# Mutating an antibody Fv against the CBM21 domain of protein phosphatase 1 regulatory subunit 3A

The target is the CBM21 domain of rabbit protein phosphatase 1 regulatory subunit 3A.

Target sequence: QLQVQKAMLESTEYVPGSTSMKGIIRVLNISFEKLVYVRMSLDDWQTHYDILAEYVPNSCDGETDQFSFKISLVPPYQKDGSKVEFCIRYETSVGTFWSNNNGTNYTLV

Starting Fv, numbered sequentially along each chain: VH: QVQLQQSGPRLVRPSQTLSLTCAISGDSITSSLGYWSWIRQSPSRGLEWLGRTYYRDGWTNDYAVSVKSRITVNPDTSRNQFTLQLNSVTPEDTALYYCARNLIIYSSLYFGYWGQGTLVTVSS VL: QSALTQPASVSGSPGQSITISCTGTSSDIGSYNYVTWYQQHPDKAPKVLLYYVSNRPSGVSSRFSGSKSGNTASLTISGLQAEDQADYHCSSYAISEPAVFGGGTKLTVL

Predicted starting complex, target first:
Amino acid sequence: QLQVQKAMLESTEYVPGSTSMKGIIRVLNISFEKLVYVRMSLDDWQTHYDILAEYVPNSCDGETDQFSFKISLVPPYQKDGSKVEFCIRYETSVGTFWSNNNGTNYTLV
Amino acid sequence: QVQLQQSGPRLVRPSQTLSLTCAISGDSITSSLGYWSWIRQSPSRGLEWLGRTYYRDGWTNDYAVSVKSRITVNPDTSRNQFTLQLNSVTPEDTALYYCARNLIIYSSLYFGYWGQGTLVTVSS
Amino acid sequence: QSALTQPASVSGSPGQSITISCTGTSSDIGSYNYVTWYQQHPDKAPKVLLYYVSNRPSGVSSRFSGSKSGNTASLTISGLQAEDQADYHCSSYAISEPAVFGGGTKLTVL
Repeated sequence: QLQVQKAMLESTEYVPGSTSMKGIIRVLNISFEKLVYVRMSLDDWQTHYDILAEYVPNSCDGETDQFSFKISLVPPYQKDGSKVEFCIRYETSVGTFWSNNNGTNYTLV
Repeated sequence: QVQLQQSGPRLVRPSQTLSLTCAISGDSITSSLGYWSWIRQSPSRGLEWLGRTYYRDGWTNDYAVSVKSRITVNPDTSRNQFTLQLNSVTPEDTALYYCARNLIIYSSLYFGYWGQGTLVTVSS
Repeated sequence: QSALTQPASVSGSPGQSITISCTGTSSDIGSYNYVTWYQQHPDKAPKVLLYYVSNRPSGVSSRFSGSKSGNTASLTISGLQAEDQADYHCSSYAISEPAVFGGGTKLTVL
């Protein structure tokens, strides 16, 4: 999956009652310059937000790098019963790559 | 080596549309990793990002909440330039307007290339 | 709402060190290390001094250093020189906005 989409969600962390959710994205090291965005929606894609993920220092193993992101769980970004869907946009000098969960968006709730 | 050259009128009447153009040399407006922004500067508000346009799998625009009801940023691929249109201006829109392109160092980005600036006065 | 707060002005004598603060919120500086400092001389466009809190682009003097703690970033200029007299702007990535800026700080070198 990583070899096809060039990026993938590796892990998420959410503690009930917390003000945010965190995630780790793994990307192929195919470009010196890299931008990793999480595109998320709370309203079935009527609107979206782009959240810039941050490089995790010293995560490079030669073939991959890790990026972290944080999604706010306080209003206006989250309400009771809200479904959070997201996908990953990986921008490189050789192209832009989108990553999802095998044809569907990643989901939290 | 990217250079941004601005043009457009310096005086605009209230309620009219402010329109500025930024011509790009040394890069393509459709380049990967490129984001093409308008930023303005006034004594009362300092620097203020207004919006951007960029091409990935199609054109996308992002606009600051403060102006999103009045702003349009239009790319022009054939002329390798992009424009700012800000509708219904008031004297509070008087500012020094810059176009800018990001620069990326590894995974960090900032505004590395700036146009020369255009002071636009909104007055009757 | 992600306005960053900077002091309106600071001053120092040649050879001294000064620090300019930039305070934001948990939605920008508190959550991201995408903090940039720009130097702007009169009638010139801003020029990057620091990115990613503390990294200097090629050609920027090691007299410029940066740090961040909580919601506050700091630019420190050591060994002040006359040419450091300029306006200084901080910016940060905020959620769904590529940059929010501080109001700017005018540095006067006495």

Every structure and binding effect described here is a computational prediction, not a measurement.

## VH L to H at position 33, VL Y to L at position 93

Predicted affinity falls sharply. In the starting design, VH L33 lies against target E33, E91, T92 and S93, while VL Y93 hydrogen-bonds to the backbone of target D50 and L52. Histidine makes the first site more polar, and leucine lacks the hydroxyl used at the second. Either could be responsible, and the mutant cannot be placed reliably on the target.

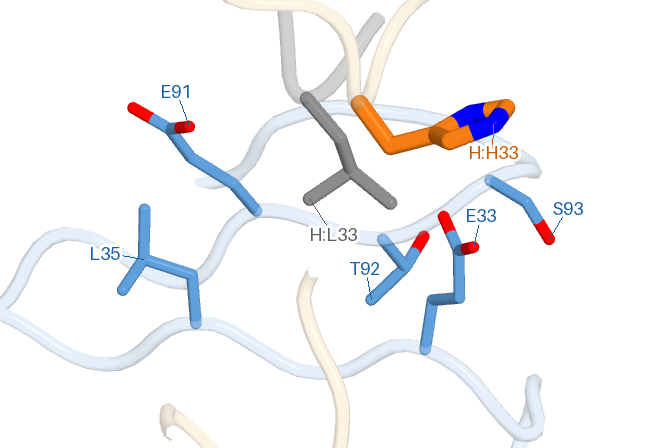
VH L to H at position 33, old side chain gray and new orange, with target E33, L35, E91, T92 and S93 in blue. The close-ups each come from a single predicted structure, whose polar contacts are dashed; only those that persist from model to model count as bonds in the text.

## VH L to S at position 33, VL Y to R at position 32

This mutant underperforms badly in silico, again with no trustworthy binding geometry. Serine gives up most of leucine's nonpolar surface, whereas VL Y32 only grazes target I51, L52, E54 and K70. Suspicion therefore falls on the loss of VH L33, although the arginine may contribute.

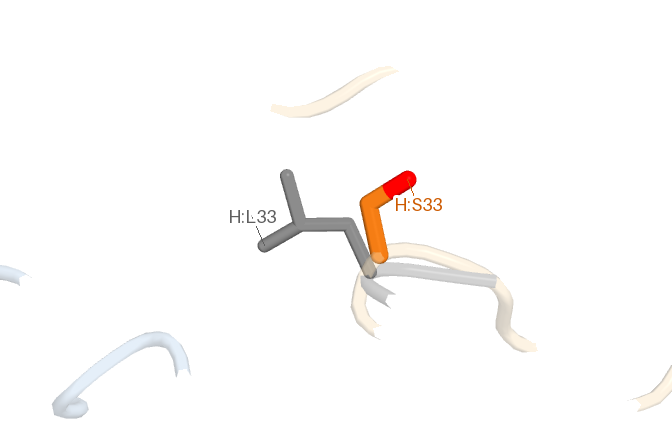
VH L to S at position 33, with the old binder overlaid on the new pose and no target residue near enough to draw.

## VH S to Y at position 32, VL N to A at position 33

Predicted affinity holds about level, but the Fv binds in a different pose. VH Y32 rests on target R89 and E91, replacing serine's hydrogen bond to the target S93 backbone. VL A33 loses asparagine's hydrogen bonds to target E54. New packing may offset the lost polar contacts, and the starting design remains the current lead.

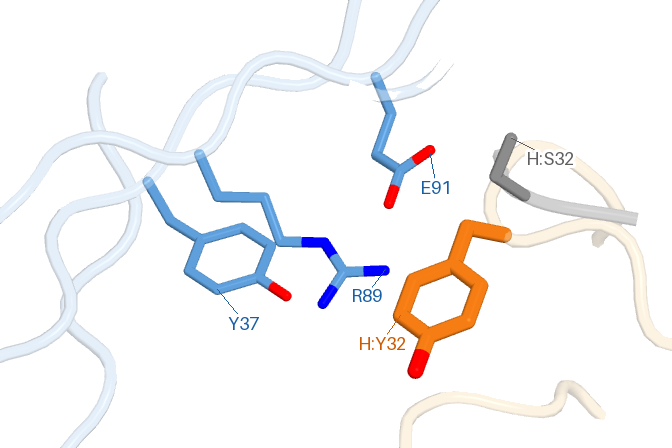
VH S to Y at position 32 beside target Y37, R89 and E91, with the old binder overlaid on the new pose.

## VH L to R at position 33, VL I to K at position 95

The pair is predicted to be damaging, even though VH R33 forms a salt bridge with target E33 and a hydrogen bond to the target E91 backbone. VL K95 gives up isoleucine's contact with target Y77, VH R56 approaches the like-charged target R89, and CDR-H3 loses packing on target E33 and F67. These costs plausibly outweigh the new ion pair.

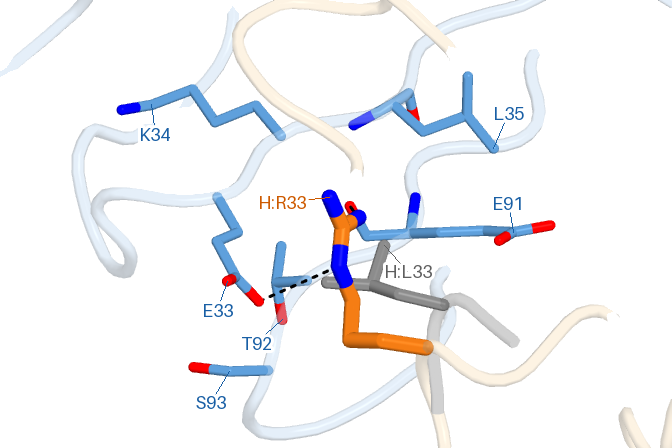
VH L to R at position 33 among target E33, K34, L35, E91, T92 and S93.

## VL Y to R at position 52, VL Y to W at position 93

These mutations are predicted to be tolerated, without gain, and are not kept. VL R52 lies against target E54 but loses tyrosine's hydrogen bond. VL W93 trades hydrogen bonds to the target backbone for packing against target D50 and I51, suggesting that another large aromatic ring can serve here.

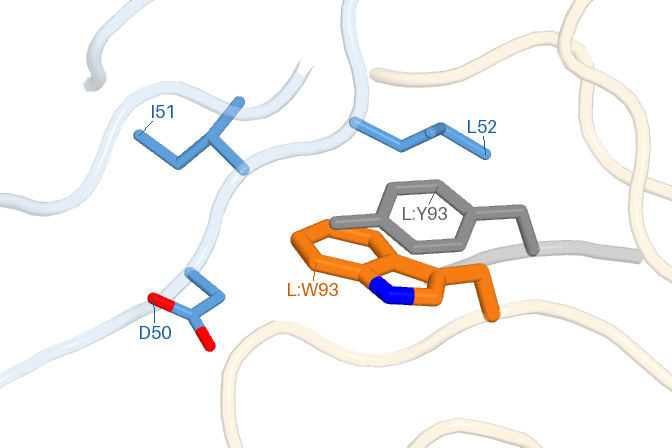
VL Y to W at position 93 with target D50, I51 and L52.

## VH Y to L at position 106, VL N to Y at position 33

Predicted affinity barely moves, so the current lead stands. VH L106 still touches target Y55, but the hydrogen bonds to target K34 and D65 disappear, and VL Y33 lets go of target E54. The pose shifts, bringing CDR-H2 against target Y37 and R39, which may compensate.

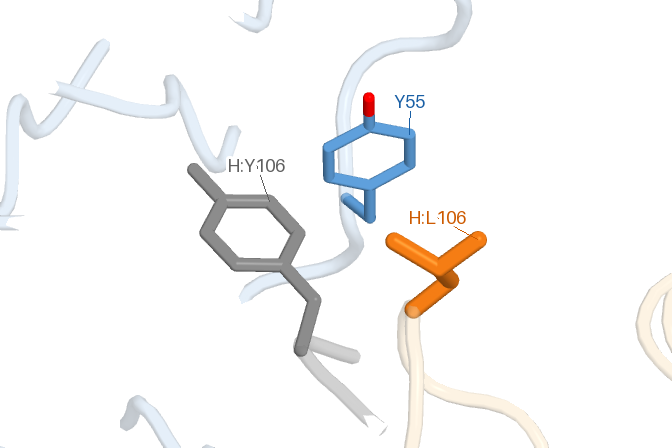
VH Y to L at position 106 beside target Y55, with the old binder overlaid on the new pose.

## VH Y to E at position 35, VL I to V at position 95

The mutant underperforms in silico. VH Y35 hydrogen-bonds to target R89 and E91, a job suited to a neutral hydroxyl that can both donate and accept. Glutamate bonds to target Y37 instead and puts negative charge beside target E91. Since VL V95 keeps target Y77 and adds target Y49 and I51, the glutamate is the likelier cause.

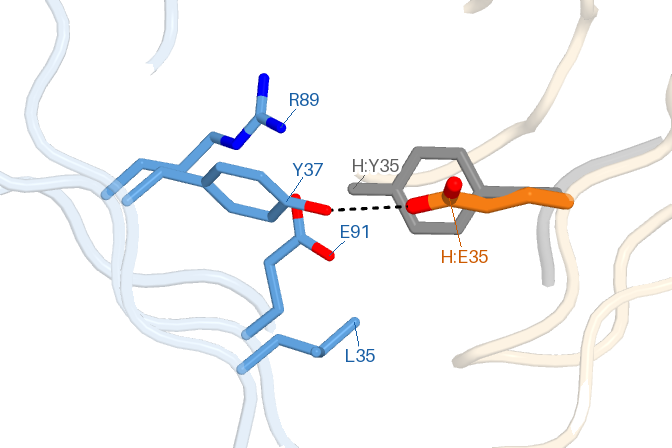
VH Y to E at position 35 with target L35, Y37, R89 and E91.

## VH Y to R at position 106, VL S to G at position 31

Predicted affinity rises, and this mutant becomes the current lead. In CDR-H3, VH R106 preserves the main-chain hydrogen bond to target K34 and leans on target F32, replacing tyrosine's contacts with target Y55 and D65. VL G31 sheds serine's glancing contact with target E54 and K70. Glycine might relax CDR-L1, but the contacts do not clearly explain the gain.

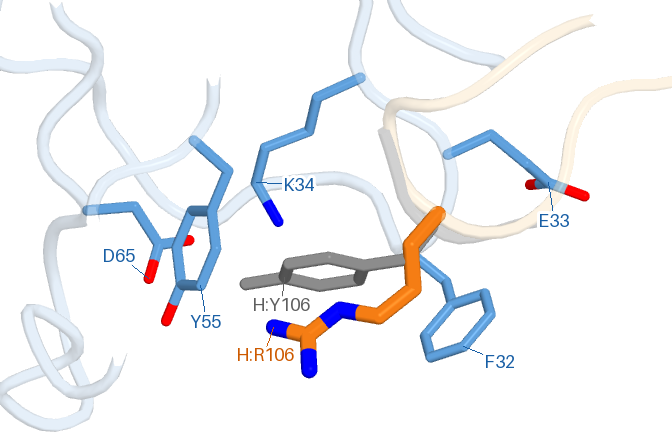
VH Y to R at position 106 with target F32, E33, K34, Y55 and D65.

## VL Y to F at position 34, VL S to I at position 96

The pair is predicted to be slightly advantageous and is carried forward. VL F34 stays against target L52 and E54 while losing the hydrogen bond to the target A53 backbone, so the ring appears to matter more than the hydroxyl. VL S96 has no persistent target contact by this stage, and neither does its replacement, leaving the small gain unexplained.

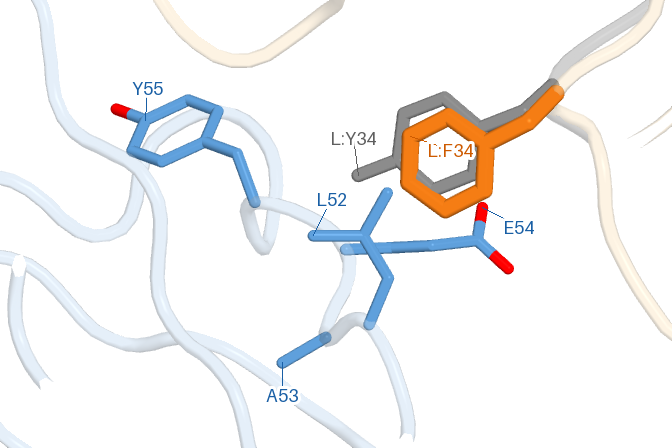
VL Y to F at position 34 with target L52, A53, E54 and Y55.

## VH G to A at position 34, VL S to M at position 27

This mutant narrowly outperforms the current lead in silico and replaces it. VL M27 reaches target Y77, whose ring suits a flexible nonpolar side chain. VH A34, like glycine, makes no lasting target contact but could stiffen CDR-H1. Elsewhere, VH S107 gains a hydrogen bond to the target Y55 backbone as VH R106 loses its bond to target K34. Neither mutation can take sole credit.

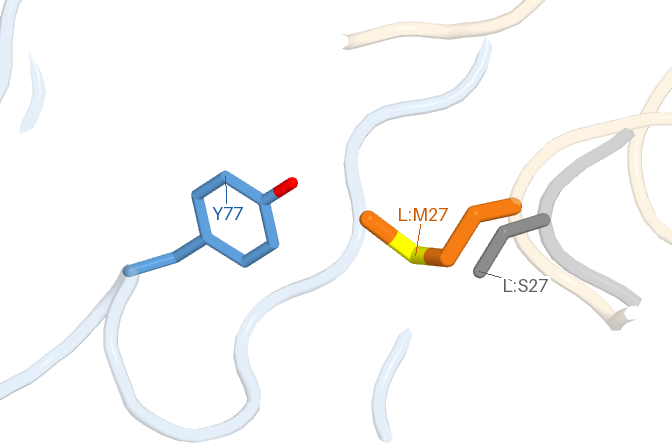
VL S to M at position 27 with target Y77.

## VH I to A at position 105, VH S to V at position 108

Predicted affinity is essentially unchanged, and the mutations are dropped. Neither CDR-H3 position engages the target consistently in the current lead, and VH V108 merely brushes target L35. New contacts from CDR-H2 to target D50 may balance losses at VH S107 and VL Y93.

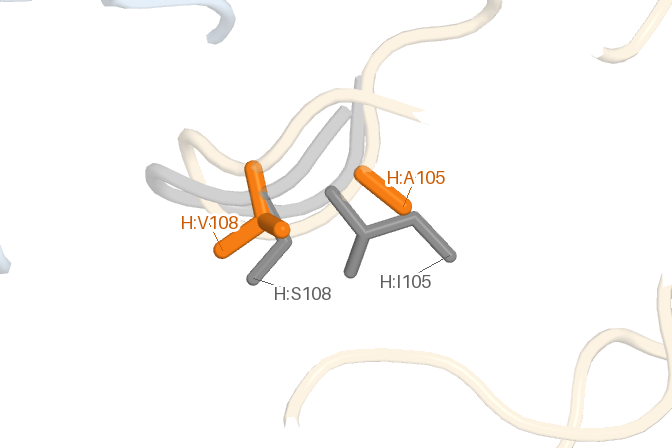
VH I to A at position 105 and S to V at position 108, with no target residue near enough to draw.

## VH D to N at position 57, VL N to E at position 33

The mutant roughly matches the current lead in silico and is not adopted. VH position 57 stays at the fringe, near target T96. VL E33 touches target E54 without asparagine's hydrogen bonds. Together with the alanine and tyrosine variants, this suggests that those bonds are dispensable.

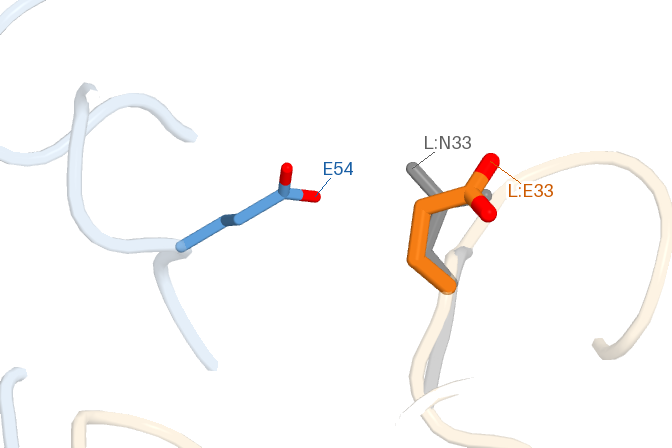
VL N to E at position 33 with target E54.

## VL M to S at position 27, VL A to Y at position 99

This combination is predicted to be tolerated but no better, so the current lead stays. Restoring VL S27 removes the contact with target Y77, and VL Y99, like alanine, finds no stable partner on the target. Either the methionine contributes little, or new hydrogen bonds from VH to target Y37 and D50 cover its loss.

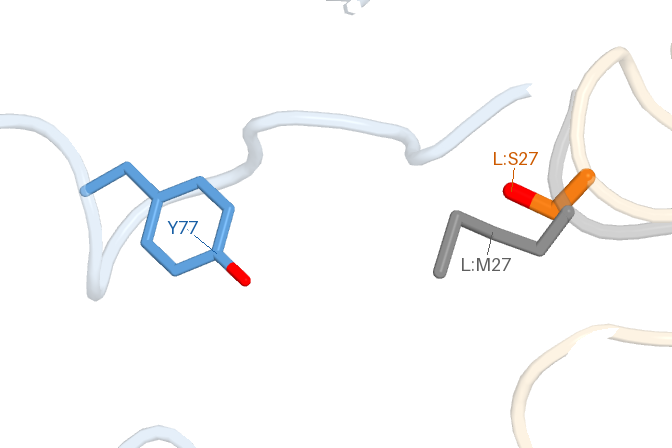
VL M to S at position 27 with target Y77.

## VH R to Y at position 106, VL M to S at position 27

Predicted affinity stays about the same, and the current lead is retained. VH Y106 settles against target Y55, which the arginine only skims, and VL S27 here hydrogen-bonds to target Y77. The earlier gains may therefore owe something to VL G31 and VH A34, though neither is tested alone.

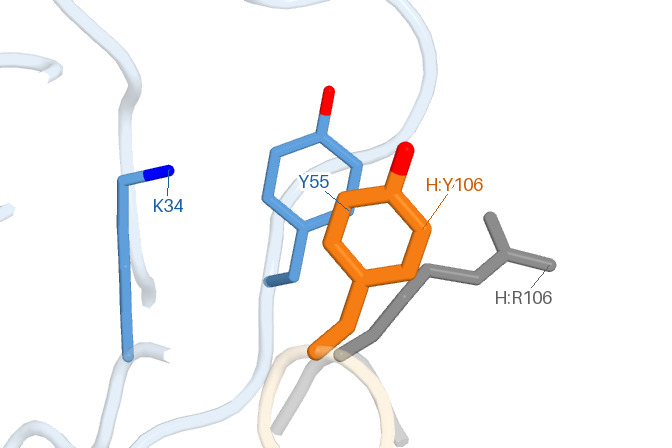
VH R to Y at position 106 with target K34 and Y55.

## What the predictions favor

The best design carries G to A at position 34 and Y to R at position 106 in VH. In VL it carries S to M at position 27, S to G at position 31, Y to F at position 34 and S to I at position 96. It far outperforms the starting Fv in silico, with an interface modelled at moderate confidence.

Final Fv: VH: QVQLQQSGPRLVRPSQTLSLTCAISGDSITSSLAYWSWIRQSPSRGLEWLGRTYYRDGWTNDYAVSVKSRITVNPDTSRNQFTLQLNSVTPEDTALYYCARNLIIRSSLYFGYWGQGTLVTVSS VL: QSALTQPASVSGSPGQSITISCTGTSMDIGGYNFVTWYQQHPDKAPKVLLYYVSNRPSGVSSRFSGSKSGNTASLTISGLQAEDQADYHCSSYAIIEPAVFGGGTKLTVL

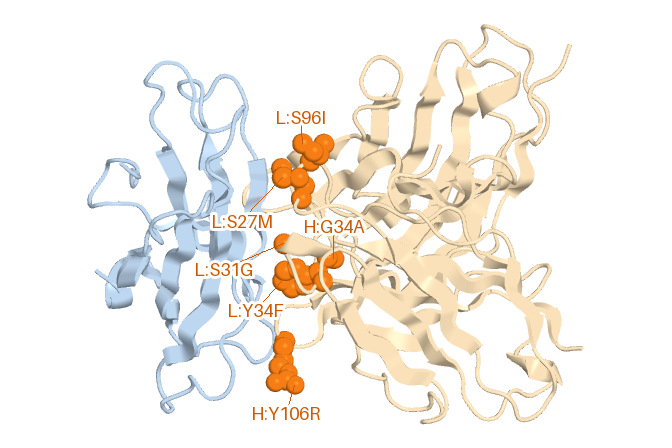
The final complex, target pale blue and binder pale orange, with side chains that differ from the start as orange spheres.

Around target E91, the predictions favor a nonpolar leucine at VH 33 and a neutral, hydrogen-bonding tyrosine at VH 35, with VH R56 supplying a salt bridge. VH I104 and L109 cover target L35. Along target Y49 to E54, they favor aromatic rings at VL 34 and 93 and a branched nonpolar side chain at VL 95. VL 27, VL 33 and VH 106 accept varied chemistry, and VL G31 and VH A34 accompany predicted gains without gripping the target.

The predictions disfavor polar or charged replacements for VH L33, an acid at VH 35 beside target E91, and possibly leucine at VL 93, arginine at VL 32 or lysine at VL 95. Because every mutant pairs two mutations, each single-position preference remains an inference.